Substitutions in a nanobody directed at a Mesonia Hpt domain-containing protein

The target was an Hpt domain-containing protein from Mesonia, with the sequence: MKLYNLDDVREMAAGDSDFIKEIVHAFLEEVPIDITQLYEAVQNENKPMVYAIAHKVKPNLQLFGLGLSHEIKQLEGWGKEQESYREDEILAIARRVKDTVLMATEALHKELD

The starting nanobody, numbered sequentially along its chain, was: QVQLVESGGGLVQAGGSLRLSCAASRRSFSTFVNAWFRQAPGKEREFVAKIGGPGSKTTYGDSVKGRFTISRDKGKNTVYLQMDSLKPEDTAVYYCAARSLLLWPSGNTEYEYWGQGTQVTVSS

A model of the two together, with the target as the first chain:
């Protein structure tokens, strides 16, 4: 089963293969850093930072079809203090997001090679 | 982190030309939309031109359309603004700006990175 889906990227690019490559490269350069920072913010219980990062990355995780819409919304809600989670529960959610993004990044790198 | 440095400003006679450059320090412009803005004394910042996105599309403000040309050398991390047929009304500080292509899906048009600006003065 694929870790990502580029159908939405292709639709947005309207068949422009150079633009697709540019968007994929931007994802590879920026999102892993953001997700690592998100995980660290959860570890530190820095809720404003968790909200800011989760909100920022959400549309791009959706665009690449990572299947993380539920998890990223949980992190958003926890960061805004609109939802409560046990510490171990929110850390597990954050770890699942981080691990999924990093695996998708590796798969995307191989596809560009 | 992207640092932007403008150059090429100066004093020029009306009807003349200038070419502004904007260089990125640490990262390629291949993953960005680049723009030029300008601000004259006592006026609001004005959009001048942008390049990037699908088809490397260029867009111009009405006041400069037909006279200014934006271009980009992705390999050299440089964006340019060729300004022809300059008028005294073009006198302003010109700012280079950049935003990530990842902001495109959100519809966000805010620019993340800004240069310090370069002065362009057009005398009659």
């Amino acid at each position: 089963m694929k870790l990502y889906n580029l159908d939405d990227v292709r639709e947005m690019a309207a068949g422009d293969s150079d633009f697709i490559k540019e968007i994929v490269h931007a994802f590879l350069e920026e999102v892993p850093i953001d997700i690592t920072q998100l995980y660290e913010a959860v570890q530190n219980e820095n809720k404003p930072m968790v909200y800011a990062i989760a909100h920022k990355v959400k549309p791009n995780l959706q665009l690449f079809g990572l299947g993380l819409s539920h998890e990223i919304k949980q992190l958003e809600g926890w960061g805004k203090e609109q939802e409560s989670y046990r510490e171990d529960e929110i850390l597990a959610i954050a770890r699942r997001v981080k691990d999924t993004v990093l695996m998708a990044t590796e798969a995307l790198h191989k596809e560009l090679d | 982190q992207v640092q932007l440095v403008e150059s090429g400003g100066g004093l020029v006679q009306a009807g003349g030309s200038l070419r502004l450059s904007c260089a990125a320090s640490r990262r390629s412009f291949s993953t960005f939309v680049n723009a030029w803005f300008r601000q004259a004394p006592g006026k609001e910042r004005e959009f001048v031109a942008k390049i990037g996105g699908p088809g490397s599309k260029t867009t111009y403000g009405d006041s400069v359309k037909g006279r200014f040309t934006i271009s980009r050398d992705k390999g050299k991390n440089t964006v340019y603004l060729q300004m022809d047929s300059l008028k005294p009304e073009d006198t302003a500080v010109y700012y280079c700006a950049a935003r990530s292509l990842l902001l495109w899906p959100s519809g966000n048009t805010e620019y993340e990175y800004w240069g310090q600006g370069t002065q362009v003065t057009v005398s009659s």

All structures and changes in binding described here were computed, and none was measured.

The first mutant carried S100N in CDR3, where the serine formed a hydrogen bond with target E30. With this substitution present, the binder's hold on the target was predicted to loosen. The mutant could not be placed reliably on the target, so its contacts were unknown, but the longer amide may have fitted poorly where a small hydroxyl had reached the carboxylate.

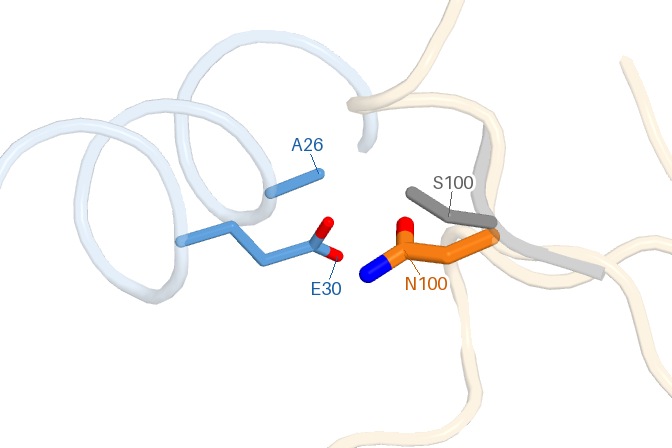
S100N is overlaid on the earlier design's pose near target A26 and E30, with the old side chain gray, the new one orange and target residues blue. Dashes in these pictures mark polar contacts in a single prediction; a bond that most other predictions lack is treated as absent in the text.

S100K replaced the same hydrogen-bonding partner of target E30 with a positively charged residue. Next to the best design so far, still the starting one, this mutant was predicted to bind worse. No dependable binding arrangement emerged. Taken with the asparagine result, this suggested that small size mattered more here than a charge complementary to the glutamate.

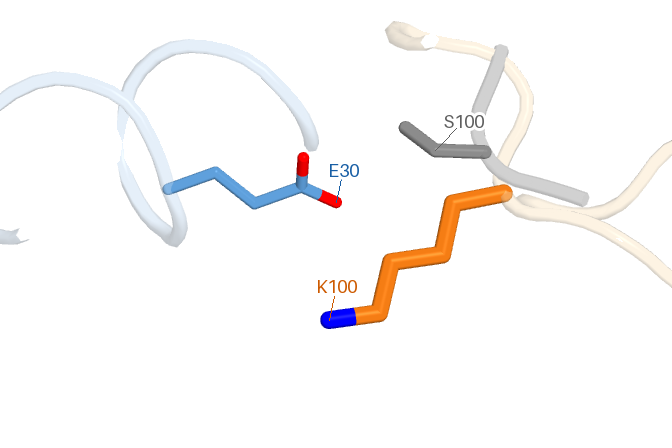
S100K is shown with target E30.

L101S altered a CDR3 leucine that rested against target F19, E22 and I23. Judged against the best design so far, it conferred diminished binding in the prediction. The geometry of the new complex was uncertain, although a small, polar serine would probably have left the hydrophobic side chains of target F19 and I23 poorly covered.

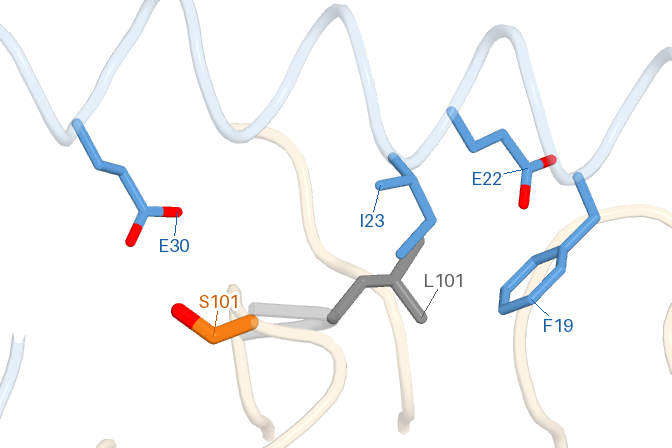
L101S is overlaid on the earlier design's pose near target F19, E22, I23 and E30.

W104Y exchanged the CDR3 tryptophan lying against target M12 and F19 for a smaller aromatic residue. The computed verdict was that it destabilized binding. The tyrosine's contacts could not be assigned with confidence, but its shape or its polar hydroxyl may have suited this nonpolar patch less well than the indole.

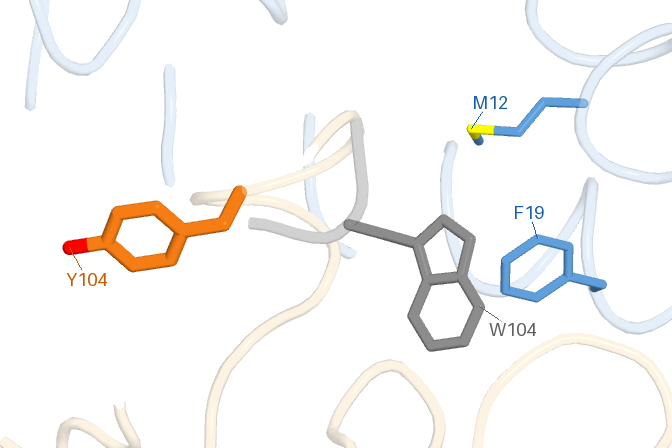
W104Y is overlaid on the earlier design's pose near target M12 and F19.

In CDR1, S30R lengthened a residue that only grazed target E22. Of the best design so far and this mutant, neither was predicted to be the better binder, and serine was retained. The arginine lay against target H25 and formed a salt bridge with target E29. The cost of ordering and desolvating a long, charged side chain may have cancelled what these contacts offered.

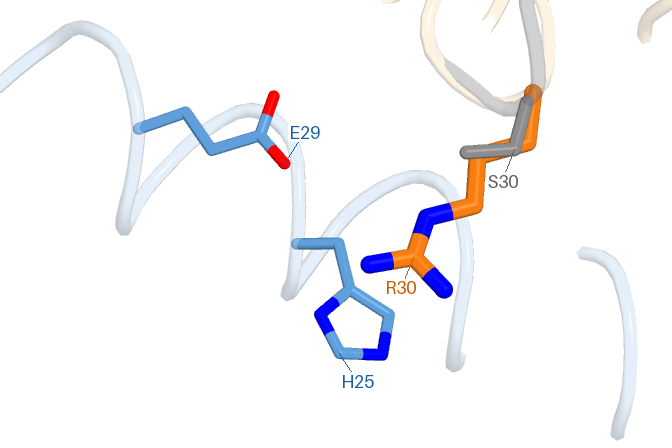
S30R is shown with target H25 and E29.

L102T changed a CDR3 leucine that contacted target A26, F27, E30 and N60 and also made a backbone hydrogen bond to that asparagine. With threonine present, the binder's grip was expected to weaken. Modelling gave no trustworthy placement for the mutant. The shorter, more polar side chain probably could not fill the space that leucine occupied among these helical residues.

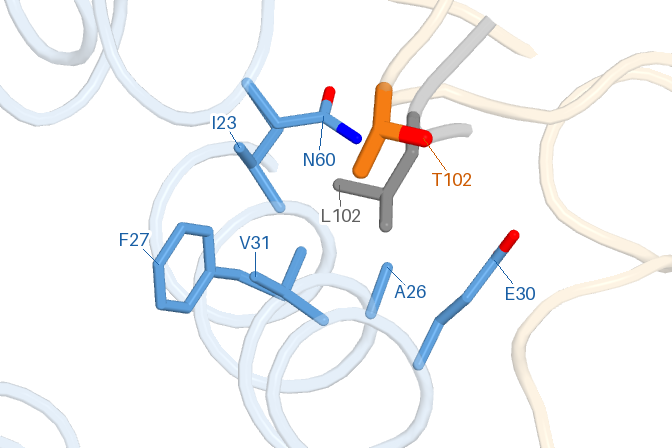
L102T is shown with target I23, A26, F27, E30, V31 and N60.

P105V replaced the CDR3 proline that touched target L63. Compared with the best design so far, the mutant was predicted to bind better, and the substitution was carried forward. The valine settled against target M12 and I23. Meanwhile, binder L101 lost contact with target I23, binder W104 lost contact with target M12, and binder L102 lost its backbone hydrogen bond to target N60. Removing the proline ring may have let the loop rearrange around a well-placed hydrophobic side chain, with a benefit that outweighed these losses.

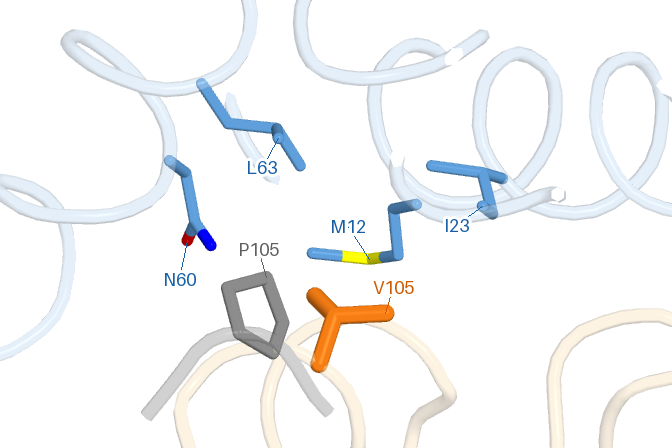
P105V is shown with target M12, I23, N60 and L63.

T31S removed a methyl group from a CDR1 threonine that, in the design carrying P105V, touched target H25 and A26 and hydrogen-bonded to target E29. Relative to that design, it reduced predicted binding. The serine kept only the contact with target A26, suggesting that the methyl group both supplied packing and helped orient the hydroxyl.

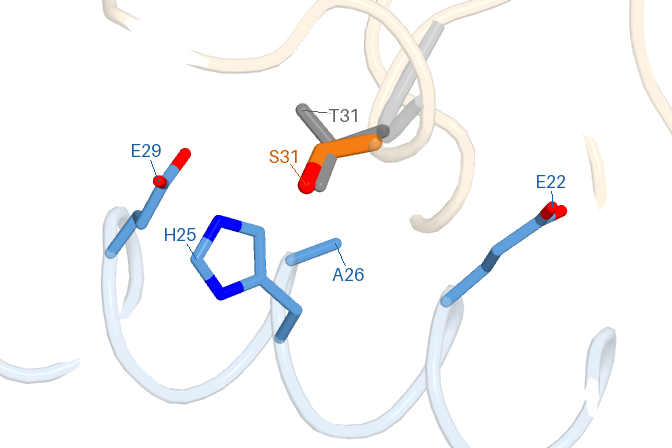
T31S is shown with target E22, H25, A26 and E29.

W104L put an aliphatic residue in place of the CDR3 tryptophan, which at this stage contacted target F19. The substitution was computed to be neutral for binding and was not adopted. Leucine maintained that contact, and binder G55 in CDR2 gained a backbone hydrogen bond to target D16. The large indole thus appeared dispensable for covering the phenylalanine.

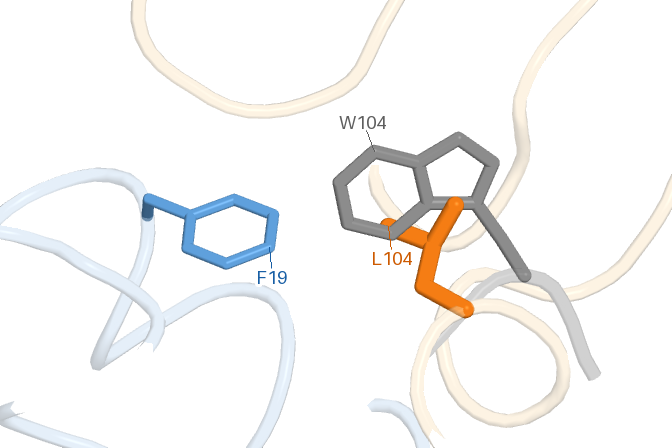
W104L is shown with target F19.

L102R introduced a positive charge where the CDR3 leucine met target A26, F27, E30 and N60. Between this mutant and the best design so far, the prediction favored the latter by a wide margin. No reliable complex was obtained. Despite the nearby glutamate, the site probably required nonpolar packing, and partly burying a guanidinium group would have been costly.

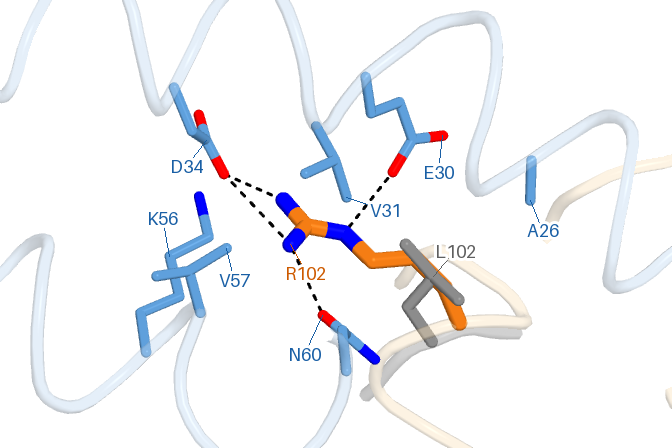
L102R is shown with target A26, E30, V31, D34, K56, V57 and N60.

L101R made the same exchange at the neighbouring leucine, then in contact with target F19 and E22. With this arginine present, the binder's hold was predicted to loosen greatly. The mutant's position on the target remained unresolved. Since both a small polar residue and a long charged one had fared poorly, hydrophobic character seemed to be the requirement at this position.

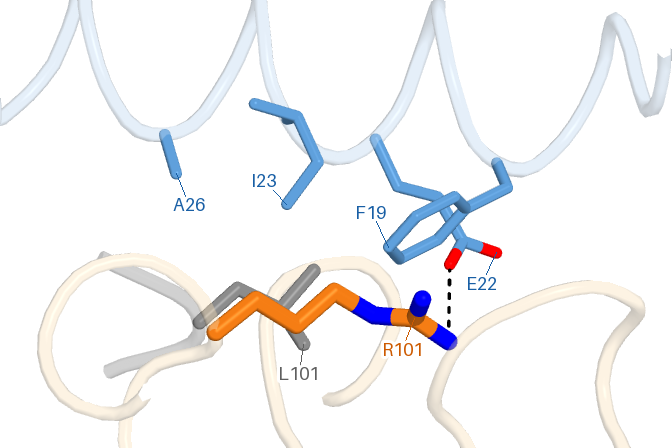
L101R is shown with target F19, E22, I23 and A26.

F29I altered a CDR1 phenylalanine that had no consistent contact with the target. Next to the best design so far, the mutant was predicted to bind far better, and F29I was kept alongside P105V. The isoleucine had no persistent contact either, but new packing appeared between binder R27 and target E29, binder S30 and target E22, and binder P54 in CDR2 and target A13. The effect was presumably indirect, perhaps through a change in how CDR1 sat against the body of the nanobody, although the contacts did not establish a mechanism.

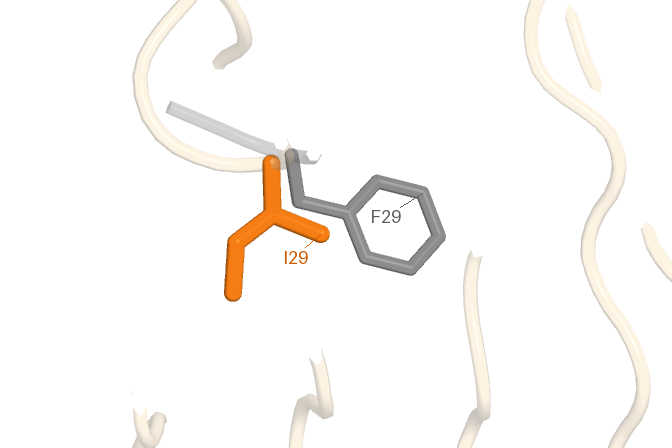
F29I is shown, with no target residue close enough to be drawn.

E112Q removed the charge from a CDR3 glutamate that did not steadily engage the target. Judged against the best design so far, it conferred essentially no change in predicted binding, and glutamate was retained. The glutamine likewise found no stable partner, which suggested that this charge mattered little to the interface.

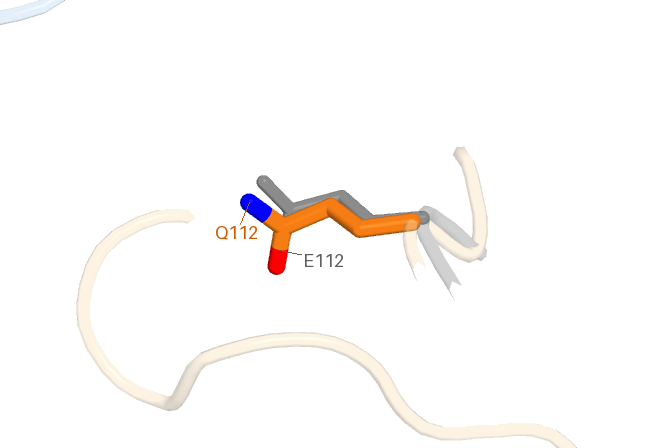
E112Q is shown, with no target residue near enough to appear.

W104L was then made in the design carrying F29I and P105V, where the tryptophan touched both M12 and F19 of the target. The computed verdict was that it stabilized binding, and it was carried forward. Leucine preserved both contacts. Binder V105 gained contact with target P59 and lost it with target I23, while binder S106 no longer touched target P59. The smaller side chain may have let CDR3 seat more comfortably. Because the same substitution had been neutral before F29I, its benefit appeared to depend on that change.

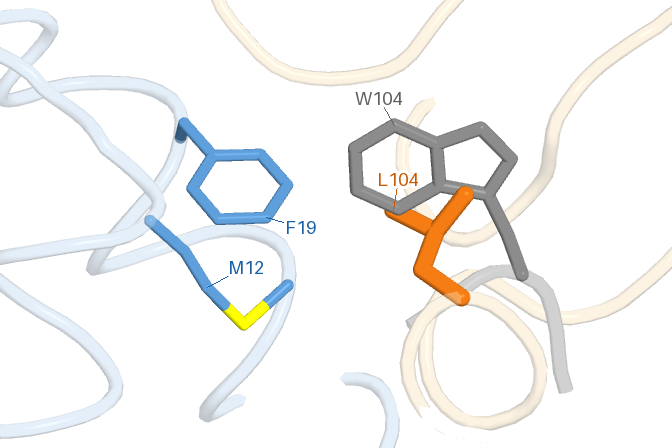
W104L is shown with target M12 and F19.

L102Y enlarged the CDR3 leucine that now lay against target I23, A26, F27, E30 and N60. Of the mutant and the best design so far, the latter was the better predicted binder. The tyrosine lost target I23 but reached target V31, D34 and K56, with a hydrogen bond to the aspartate and a backbone hydrogen bond to target N60. Elsewhere, binder V105 gained contact with target N60, binder L104 lost target M12, and binder E112 came close to the like-charged target E30. The bulky ring may have displaced the loop, so that lost hydrophobic packing and charge repulsion outweighed the added contacts.

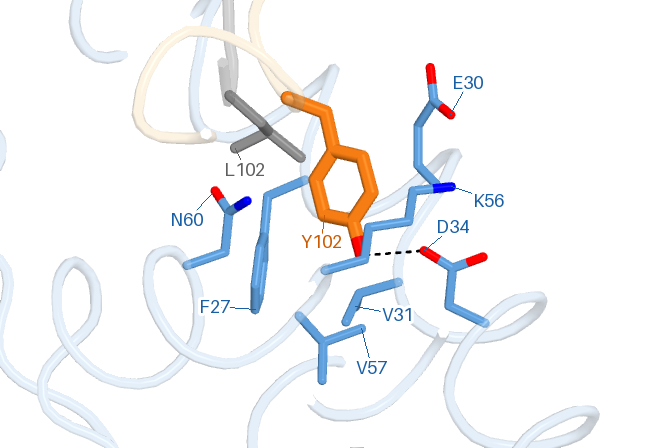
L102Y is shown with target F27, E30, V31, D34, K56, V57 and N60.

L104Y returned an aromatic ring to the CDR3 position where leucine contacted target M12 and F19. With tyrosine present, the modelled hold on the target loosened, and leucine was kept. The tyrosine touched only target F19, and contacts were also lost between binder P54 and target A13, binder L102 and target I23, and binder V105 and target P59. As with W104Y, the phenol seemed a poor match for this patch, and here it may have unsettled the surrounding interface.

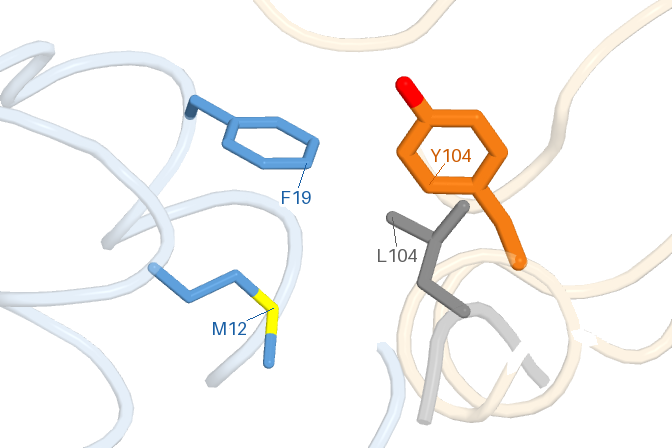
L104Y is shown with target M12 and F19.

The best design overall combined F29I, W104L and P105V. It was predicted to bind far better than the starting nanobody, and its interface was modelled with confidence. Its sequence was: QVQLVESGGGLVQAGGSLRLSCAASRRSISTFVNAWFRQAPGKEREFVAKIGGPGSKTTYGDSVKGRFTISRDKGKNTVYLQMDSLKPEDTAVYYCAARSLLLLVSGNTEYEYWGQGTQVTVSS

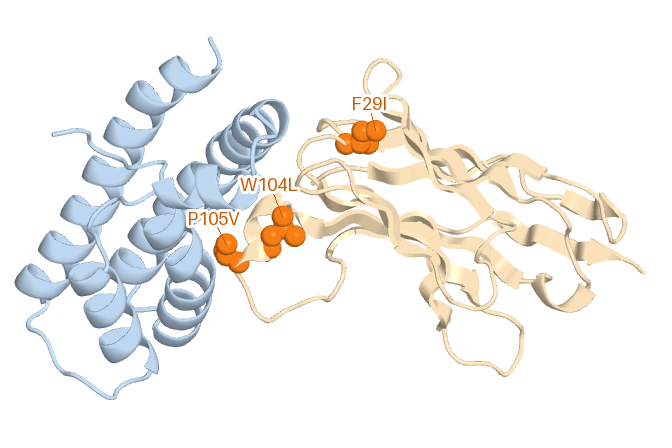
The whole final complex is shown with the target pale blue, the binder pale orange and the side chains introduced by F29I, W104L and P105V as orange spheres.

Taken together, the predictions favored a binder that laid medium-sized aliphatic side chains from CDR3 across the target's helices. Binder L101 covered target F19, E22 and I23, and binder L102 fitted among target I23, A26, F27, E30 and N60. Binder L104 met target M12 and F19, while binder V105 reached target M12, P59 and L63. Beside this hydrophobic core, small hydroxyl-bearing residues were preferred to the alternatives tried: serine at binder position 100, bonding to target E30, and threonine at binder position 31, against target H25 and A26. Isoleucine was strongly favored over phenylalanine at binder position 29, despite having no steady contact of its own. Salt bridges from binder R27 to target E29 and E30 and from framework K74 to target E22 also featured in the final model, as did the CDR2 contacts of P54 and G55, but their importance was not tested by substitution.

The predictions argued most strongly against arginine at binder positions 101 and 102. They also disfavored small polar residues at those positions, tyrosine at 102 or 104, and longer polar side chains at 100. An added salt bridge or hydrogen bond did not in itself improve predicted binding, and the favored designs were those that kept the target's nonpolar surface closely covered.